# Notes on an Antibody Fv Against TFB5

The target is the TFB5 subunit of general transcription and DNA repair factor IIH from Eurotiomycetidae; the sequence may be one domain of it.

Target: MPRAVRGLLIECDPSIKAMILKYDEERHDYIVEDLDDENHLVIKESQLQSLKARLDQDLDEKIMQLDDSESE

Starting antibody, heavy-chain then light-chain variable domain, each numbered sequentially from its own first residue: VH: EVQLVESGGGLMRPGGSLKLSCAASGFTFSDSDMSWVRQTPEKRLEWVAYITSKGILKYYADTEKGRFTISRDNAKNTLYLQLSSLKIEDTAMYYCVRSIGNGPTLGYWGQGTSVTVSS VL: DIKMTQSPSSMYASLGERVTFTCKASQDIDSSVSWFQQRPGKSPKTLIYRASNFLDGVPSRFSGSGSGQDYSLTISSLEYEDMGVYFCLQDKSLPLTFGGGTKLELK

In silico complex, binder last:
């Protein structure tokens, strides 16, 4: 009997889901199952804190880039 | 000092809806993960929902129900719990709880708001 | 889900007595346990997280210990204000799950 991977059903906005899907393309570290629902994903429980940290960092960087006009 | 003040509870009939609020002060609300926890009339504690500090990720203790929605407004330092399709077993004292650190570890509790569902 | 078992459901003790609460997890939780006190008519208050770390303002007579599946909360010398119900909680895995509580009453 194969060992089941423990997944967490999380809820998030579609734009956040799109970011997680993009992260997962690299190494497939995060997602157990992509449901048809745009507001839900089943992620690996062991990766919850890593995923949170990565999302928080990327969103903070985008906010700082929008505030900094020097990017032009 | 950390303060968490819940409101919005009341007496409801089955099938009704209610939105609970939790006003936070005395800490940087936008840096804290938050949870809702309820205590039944039998005094059992049940964890209900969790939301990360930026409101990006949410997790619910009973995901098949789909009746509750956790949210936050960091500009207003307020946590919310939307209760829908209420059942008698949802009768409880509802507490807003601030996490310790980066995760769901429960830290500081509010005073609670009472929800009673009866026909 | 990880089950947390507290037994007995109530106990009696005298002022100044050493009191120990126990909590058993259905699997190894790697010290991911918290303890809460609920005084009569009040909301719960977190005493200890991660088995032995104190929240601010918790009296030094409280201590936490344990590992694996078995955890304890100890009051070294019982005071009148310690009356109430004590709960444990695991946060090793979601969903978070509480023990059923142990009510402490004075003799």
């Amino acid at each position: 009997m194969p060992r089941a991977v423990r997944g967490l059903l999380i809820e998030c906005d579609p734009s956040i889901k799109a970011m997680i899907l993009k992260y997962d393309e690299e190494r497939h570290d995060y997602i157990v199952e992509d449901l048809d629902d745009e507001n839900h994903l089943v992620i690996k429980e062991s990766q919850l804190q890593s995923l949170k940290a990565r999302l928080d960092q990327d969103l903070d960087e985008k906010i700082m880039q929008l505030d900094d006009s020097e990017s032009e | 000092e950390v303060q968490l003040v819940e409101s919005g509870g009341g007496l409801m009939r089955p099938g009704g809806s209610l939105k609970l609020s939790c006003a936070a002060s005395g800490f940087t609300f936008s840096d804290s993960d938050m949870s809702w926890v309820r205590q039944t009339p039998e005094k059992r504690l049940e964890w209900v929902a969790y939301i990360t500090s930026k409101g990006i990720l949410k997790y619910y203790a009973d995901t098949e129900k789909g009746r509750f929605t956790i949210s936050r407004d960091n500009a207003k330092n307020t946590l919310y719990l939307q209760l829908s399709s209420l059942k008698i077993e949802d009768t409880a004292m509802y507490y807003c709880v601030r996490s310790i650190g980066n995760g769901p570890t429960l830290g500081y509790w509010g005073q609670g708001t009472s929800v009673t569902v009866s026909s | 889900d990880i089950k947390m078992t507290q037994s007995p459901s109530s106990m009696y003790a005298s002022l100044g007595e050493r009191v120990t609460f126990t909590c058993k997890a259905s699997q190894d939780i790697d010290s991911s346990v918290s303890w809460f006190q609920q005084r009569p008519g009040k909301s719960p208050k977190t005493l200890i997280y991660r088995a032995s770390n104190f929240l601010d303002g918790v009296p030094s007579r409280f201590s936490g210990s344990g590992s694996g599946q078995d955890y304890s909360l100890t009051i070294s010398s019982l005071e009148y204000e310690d009356m109430g119900v004590y709960f444990c909680l695991q946060d090793k895995s979601l969903p978070l799950t509480f023990g059923g509580g142990t009510k402490l009453e004075l003799k």

Every structure and every outcome below is the output of a structure prediction model; no assay has measured any of it.

1. The first mutant carries two heavy-chain CDR-H2 replacements, K54Y + L57I. Computed binding goes down sharply, and the starting antibody remains the parent. In the parent, heavy-chain K54 lies against target D56 and forms a salt bridge with target D60, while heavy-chain L57 packs against target K52 and L55. In the mutant, neither new residue is placed reliably. Tyrosine has no positive charge to offer the two aspartates, which may contribute, but the pair cannot be separated.

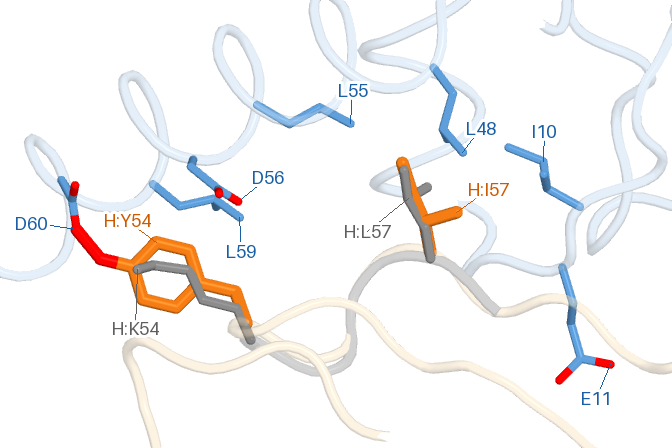
Close-up of heavy-chain K54Y and L57I, with the old side chains gray, the new ones orange and target residues I10, E11, L48, L55, D56, L59 and D60 blue. The close-ups each come from a single predicted structure, whose polar contacts are dashed; the text counts only contacts that most of the models share.

2. The next mutant joins heavy-chain N102E in CDR-H3 to light-chain L94V in CDR-L3. The model sees about the same binding as before, so the parent stays. Heavy-chain N102 has only slight contact with target Q49 and K52; E102 forms a salt bridge with K52, as opposite charges can. Light-chain V94 keeps what L94 had: backbone hydrogen bonds to target R6 and E45, and packing on target L8. Heavy-chain Y59 also trades target L9 for L48. The added salt bridge brings no computed gain.

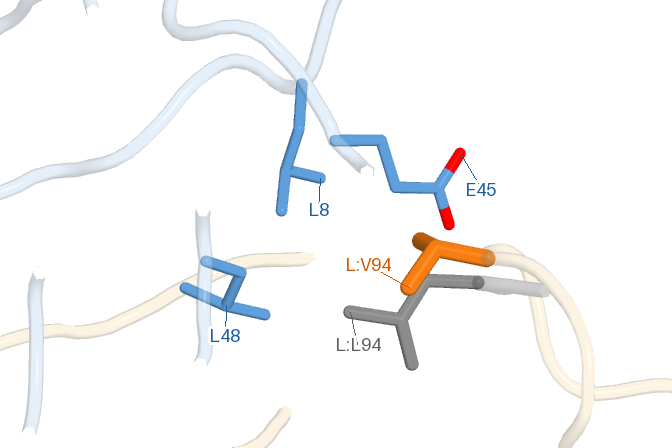
Close-up of light-chain L94V with target residues L8, E45 and L48.

3. This mutant combines heavy-chain D33Y in CDR-H1 with heavy-chain K58R in CDR-H2. It is far less likely to bind, by the model, and the parent is kept. Heavy-chain D33 makes a salt bridge with target K52; K58 packs on target E11 and shares a backbone-to-backbone hydrogen bond with it. Neither replacement settles into a dependable position. Losing the negative charge opposite K52 is a plausible factor, though K58R may matter too.

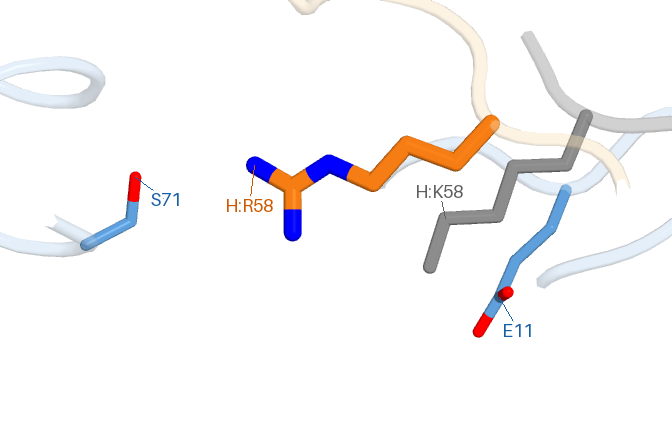
Close-up of heavy-chain K58R with target residues E11 and S71.

4. Here heavy-chain K58H is tested alone. The replacement is predicted to weaken binding, and the parent does not change. Histidine keeps the backbone-to-backbone hydrogen bond with target E11, still packs on that residue, and even adds another hydrogen bond to it. The contacts therefore do not explain the loss.

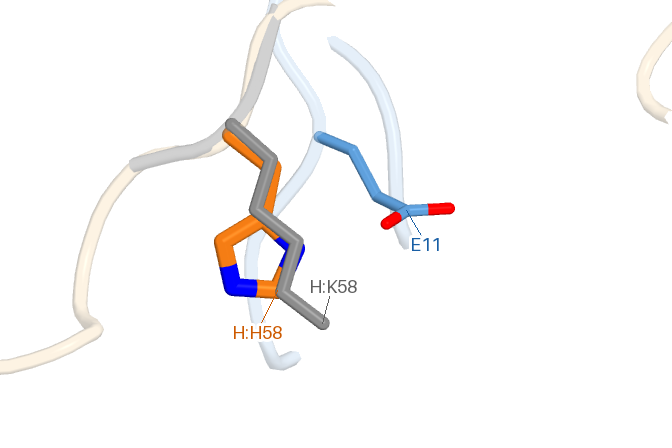
Close-up of heavy-chain K58H with target residue E11.

5. Heavy-chain N102L is paired with light-chain L94R. The mutant is computed to be strongly unfavorable, leaving the parent in place. Heavy-chain L102 loses the slight contact that N102 had with target Q49 and K52. Light-chain R94 keeps the backbone hydrogen bonds to target R6 and E45, still packs on target L8 and adds L48, while heavy-chain Y59 loses target L9. One possible reason is that R94 brings a positive charge close to target R6, which is also positive.

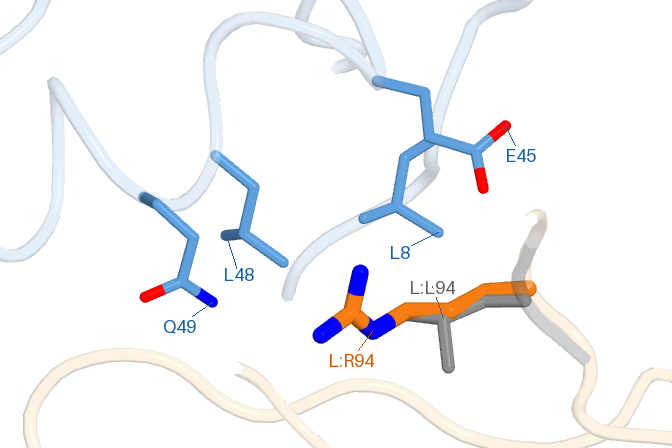
Close-up of light-chain L94R with target residues L8, E45, L48 and Q49.

6. Two heavy-chain CDR-H2 replacements, Y50S + K54T, come next. Together they are expected to reduce affinity greatly, and the parent stands. Y50 touches target Q49 and K52 only lightly, and S50 has no lasting contact. At position 54, the packing on target D56 shrinks to a light touch and the salt bridge with target D60 disappears. Threonine carries no charge to pair with D60, a likely part of the loss. Small shifts elsewhere, such as heavy-chain Y59 moving from target L9 to L48, do not make up for it.

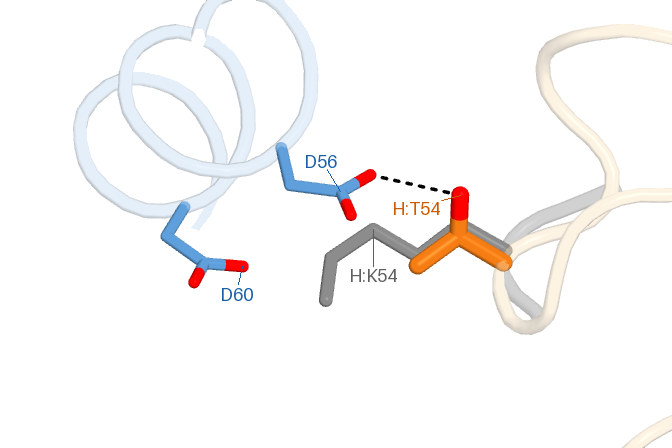
Close-up of heavy-chain K54T with target residues D56 and D60.

7. This mutant places an arginine on each chain: heavy-chain Y59R in CDR-H2 and light-chain P95R in CDR-L3. Computed binding falls steeply; the parent is retained. Heavy-chain Y59 packs on target L8 and L9, whereas light-chain P95 only grazes target R6. Neither arginine has a reliable position in the model. A charged side chain is probably a poor match for the leucines near position 59, but the light-chain change could share the blame.

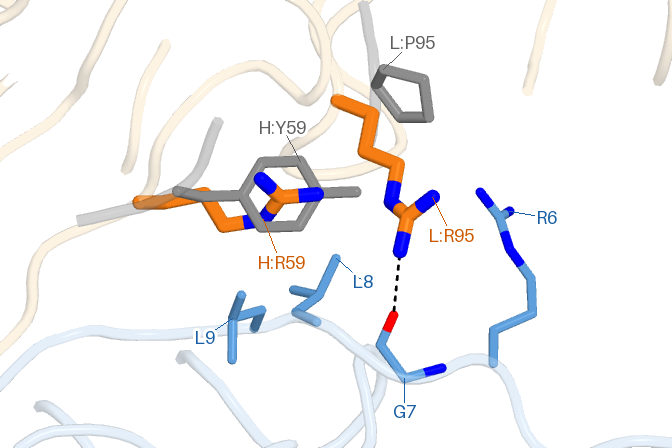
Close-up of heavy-chain Y59R and light-chain P95R with target residues R6, G7, L8 and L9.

8. A single CDR-H3 replacement, heavy-chain G103Q, follows. Predicted binding is essentially unchanged, and the parent is not replaced. G103 makes slight contact with target Q49 and K52. Q103 packs on Q49, and the backbone of neighboring heavy-chain N102 gains a hydrogen bond to K52. Why these additions yield no computed benefit is not clear from the contacts.

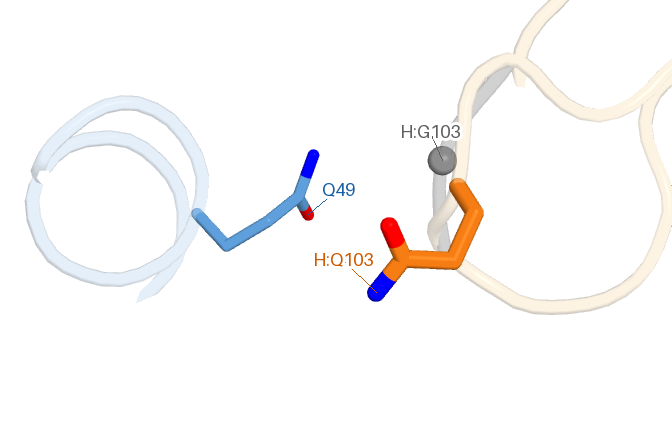
Close-up of heavy-chain G103Q with target residue Q49.

9. Heavy-chain D33V and K58E are made together. The model rates this mutant far less likely to bind, so the parent carries on. The salt bridge from D33 to target K52 and the contacts from K58 to target E11 are no longer seen with confidence. E58 would put a negative charge beside the negative E11, a probable source of repulsion, but D33V also removes a charge that suits K52.

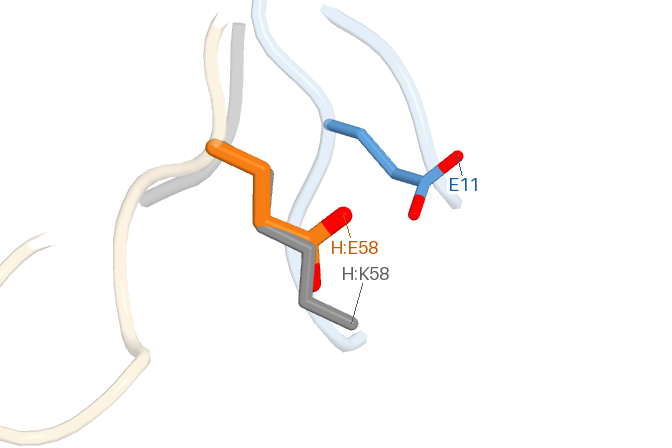
Close-up of heavy-chain K58E, laid onto the earlier design's pose, with target residue E11.

10. Heavy-chain K58L is made on its own. It is predicted to weaken binding severely, and the parent is unchanged. The parent's lysine packs on target E11 and bonds to it backbone to backbone; the model cannot place leucine with confidence. Leucine offers the acidic E11 no positive charge, which may be part of the reason.

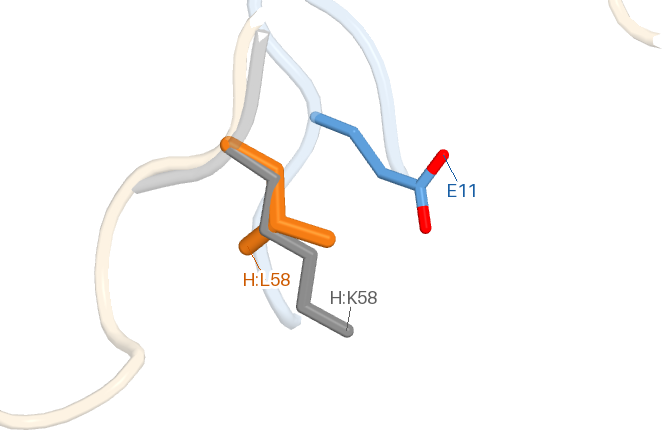
Close-up of heavy-chain K58L with target residue E11.

11. A tyrosine goes into each chain's third CDR: heavy-chain N102Y + light-chain S93Y. The double mutant is computed to be highly unfavorable, and the parent remains. Heavy-chain N102 had little contact to lose, but light-chain S93 hydrogen-bonds to target R6 and E45. Neither tyrosine is placed dependably. Tyrosine is much larger than serine and may not fit at light-chain 93, though the two changes are not tested apart.

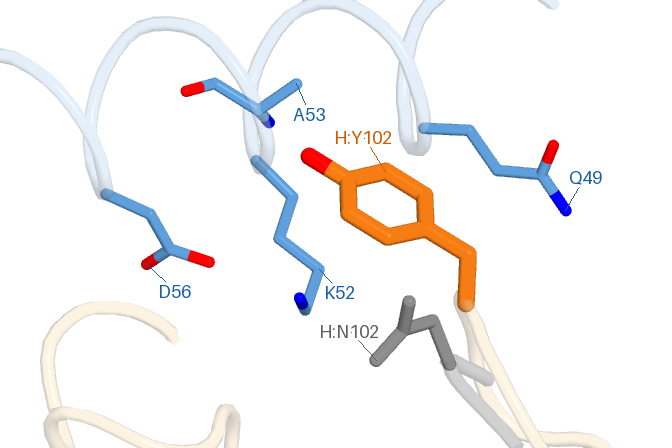
Close-up of heavy-chain N102Y with target residues Q49, K52, A53 and D56.

12. Heavy-chain I56A, in CDR-H2, is a single replacement. Computed binding goes up by a large margin, and this mutant becomes the new parent. I56 packs on target I16 and L59; A56 still packs on I16 but meets L55 in place of L59. Alanine stays nonpolar while taking up less room, which may ease the fit, yet the contacts alone do not account for so large a gain.

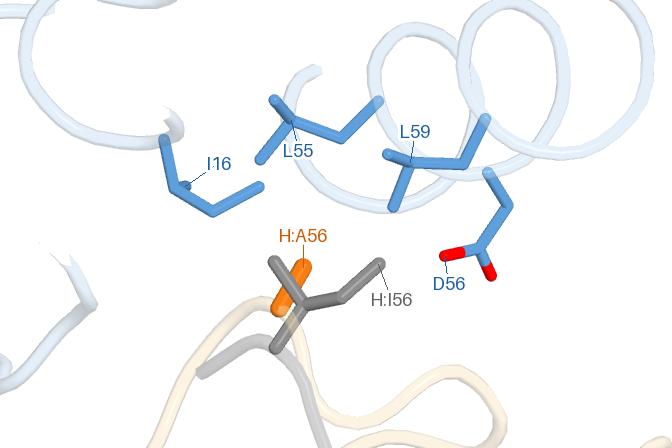
Close-up of heavy-chain I56A with target residues I16, L55, D56 and L59.

13. On the new parent, heavy-chain T52I is tried in CDR-H2. The replacement is expected to reduce affinity, so the I56A design stays the parent. Isoleucine packs on target K52 just as threonine does, but the neighbors shift: heavy-chain A56 loses target L55, and heavy-chain L57 exchanges K52 for target I10. Heavy-chain N102 gains a backbone hydrogen bond to K52. The bulkier side chain may be disturbing the loop around it.

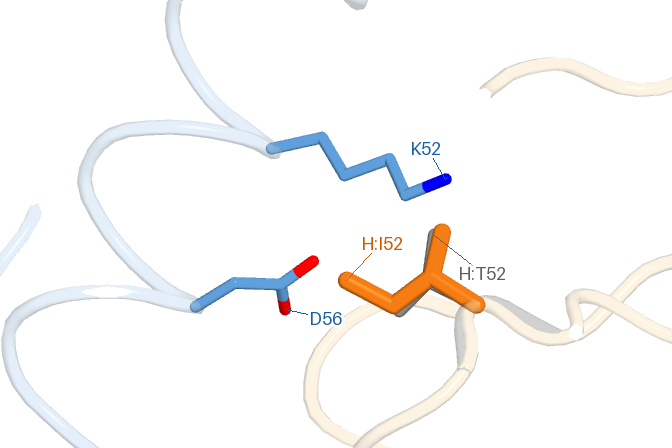
Close-up of heavy-chain T52I with target residues K52 and D56.

14. Heavy-chain Y50R is combined with light-chain S93T. By the model this mutant is less likely to bind, and the parent is kept. Y50 has a slight contact with target K52, and R50 has none that lasts. Light-chain S93 hydrogen-bonds to target R6 and E45; T93 only brushes E45. Heavy-chain Y59 again swaps target L9 for L48. The lost light-chain hydrogen bonds may matter, but Y50R cannot be ruled out.

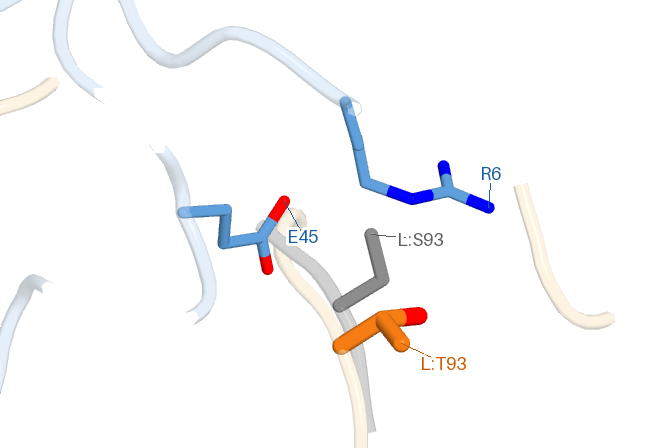
Close-up of light-chain S93T with target residues R6 and E45.

15. Two more heavy-chain CDR-H2 replacements, S53E + Y59I, are made together. The pair is predicted to strengthen binding, and it is carried forward as the parent. S53 hydrogen-bonds to target D56. E53 instead forms a salt bridge with target K52 and packs on D56, despite the like charge there. Y59 packs on target L8 and L9; I59 packs on L8, I10 and L48. A nonpolar isoleucine suits these residues, but the gain belongs to the pair.

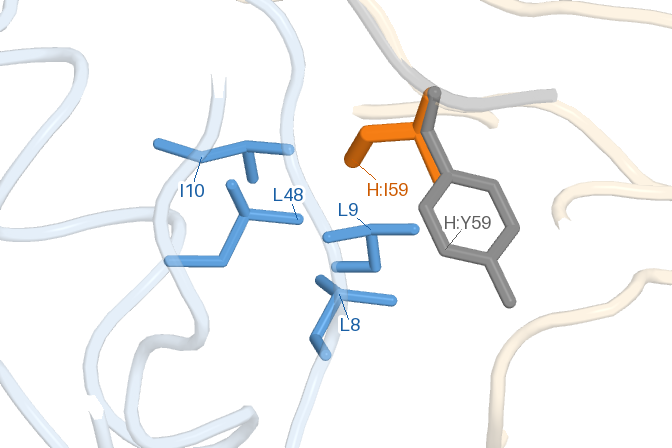
Close-up of heavy-chain Y59I with target residues L8, L9, I10 and L48.

16. Heavy-chain D33Y returns, now with heavy-chain A56P. Computed binding drops heavily, and the parent holds. Y33 still packs on target K52 and hydrogen-bonds to target Q49, but the salt bridge to K52 is gone. P56 packs on target I16 and L59 rather than I16 and L55. Contacts from heavy-chain L57 to target L51, I59 to L48 and N102 to K52 also vanish. The lost charge pairing is a reasonable suspect, not a proven one.

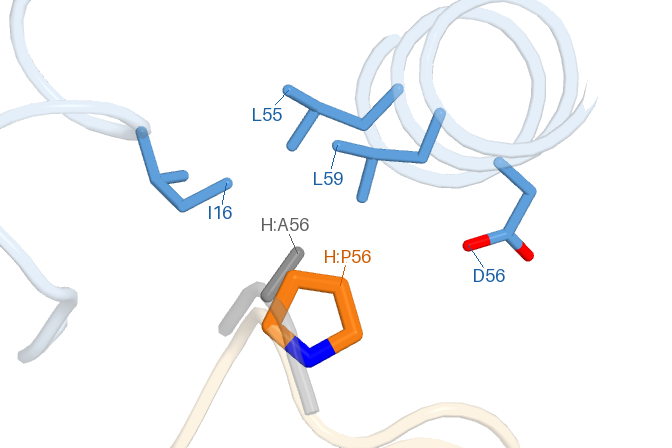
Close-up of heavy-chain A56P with target residues I16, L55, D56 and L59.

17. The mutant A56G + I59Y changes two heavy-chain CDR-H2 positions. It is computed to be unfavorable, and the parent is not displaced. A56 packs on target I16 and L55, whereas G56 has only faint contacts nearby. Y59 packs on target L8 and L9, giving up I10 and L48. Glycine has no side chain to fill the space, which may cost binding, though I59Y may also contribute.

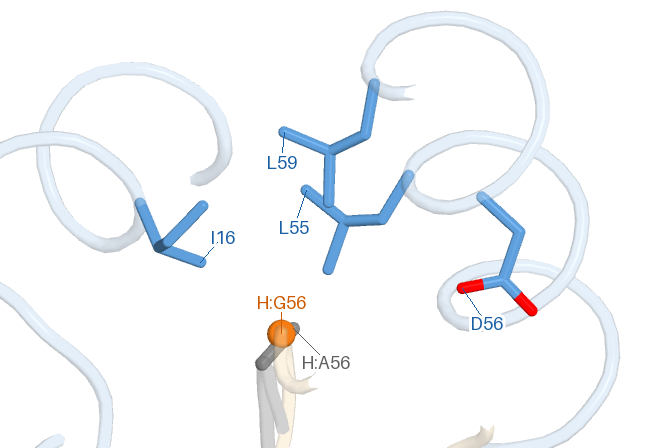
Close-up of heavy-chain A56G with target residues I16, L55, D56 and L59.

The best design overall is the parent from paragraph 15, with heavy-chain S53E, I56A and Y59I; its predicted binding is far better than the starting antibody's.

Final design: VH: EVQLVESGGGLMRPGGSLKLSCAASGFTFSDSDMSWVRQTPEKRLEWVAYITEKGALKIYADTEKGRFTISRDNAKNTLYLQLSSLKIEDTAMYYCVRSIGNGPTLGYWGQGTSVTVSS VL: DIKMTQSPSSMYASLGERVTFTCKASQDIDSSVSWFQQRPGKSPKTLIYRASNFLDGVPSRFSGSGSGQDYSLTISSLEYEDMGVYFCLQDKSLPLTFGGGTKLELK

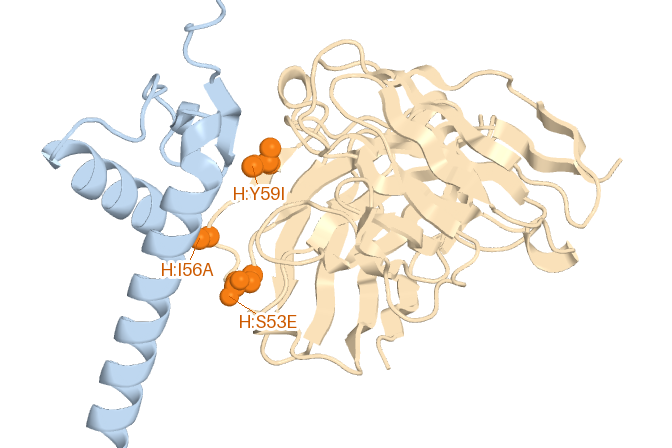
The whole final complex, with the target pale blue, the binder pale orange and the side chains that differ from the start shown as orange spheres.

What does this target want from a binder? The predictions favor a heavy-chain CDR-H2 that carries most of the interface. At position 56 they favor a small nonpolar residue: alanine beats isoleucine outright, while glycine and proline fare worse in company with other changes. At 59, isoleucine suits target L8, I10 and L48, though it was only tested alongside other edits, and arginine there is best avoided. Position 58 should stay lysine beside target E11: histidine and leucine each lose alone, and arginine and glutamate lose in pairs. Threonine is preferred to isoleucine at 52.

Charge matters around the edge. The predictions favor a positive residue at heavy-chain 54, facing target D56 and D60, and a negative one at heavy-chain 33, facing target K52; every mutant lacking either does much worse, always with a second change present. Glutamate at 53 also pairs with K52, but its own share of the gain is unknown. On the light chain, serine at 93 looks worth keeping for its hydrogen bonds to target R6 and E45, and position 94 appears to tolerate valine better than arginine, again judging from paired changes. In CDR-H3, added contacts with Q49 or K52 bring little: G103Q alone and N102E with its partner leave predicted binding about level.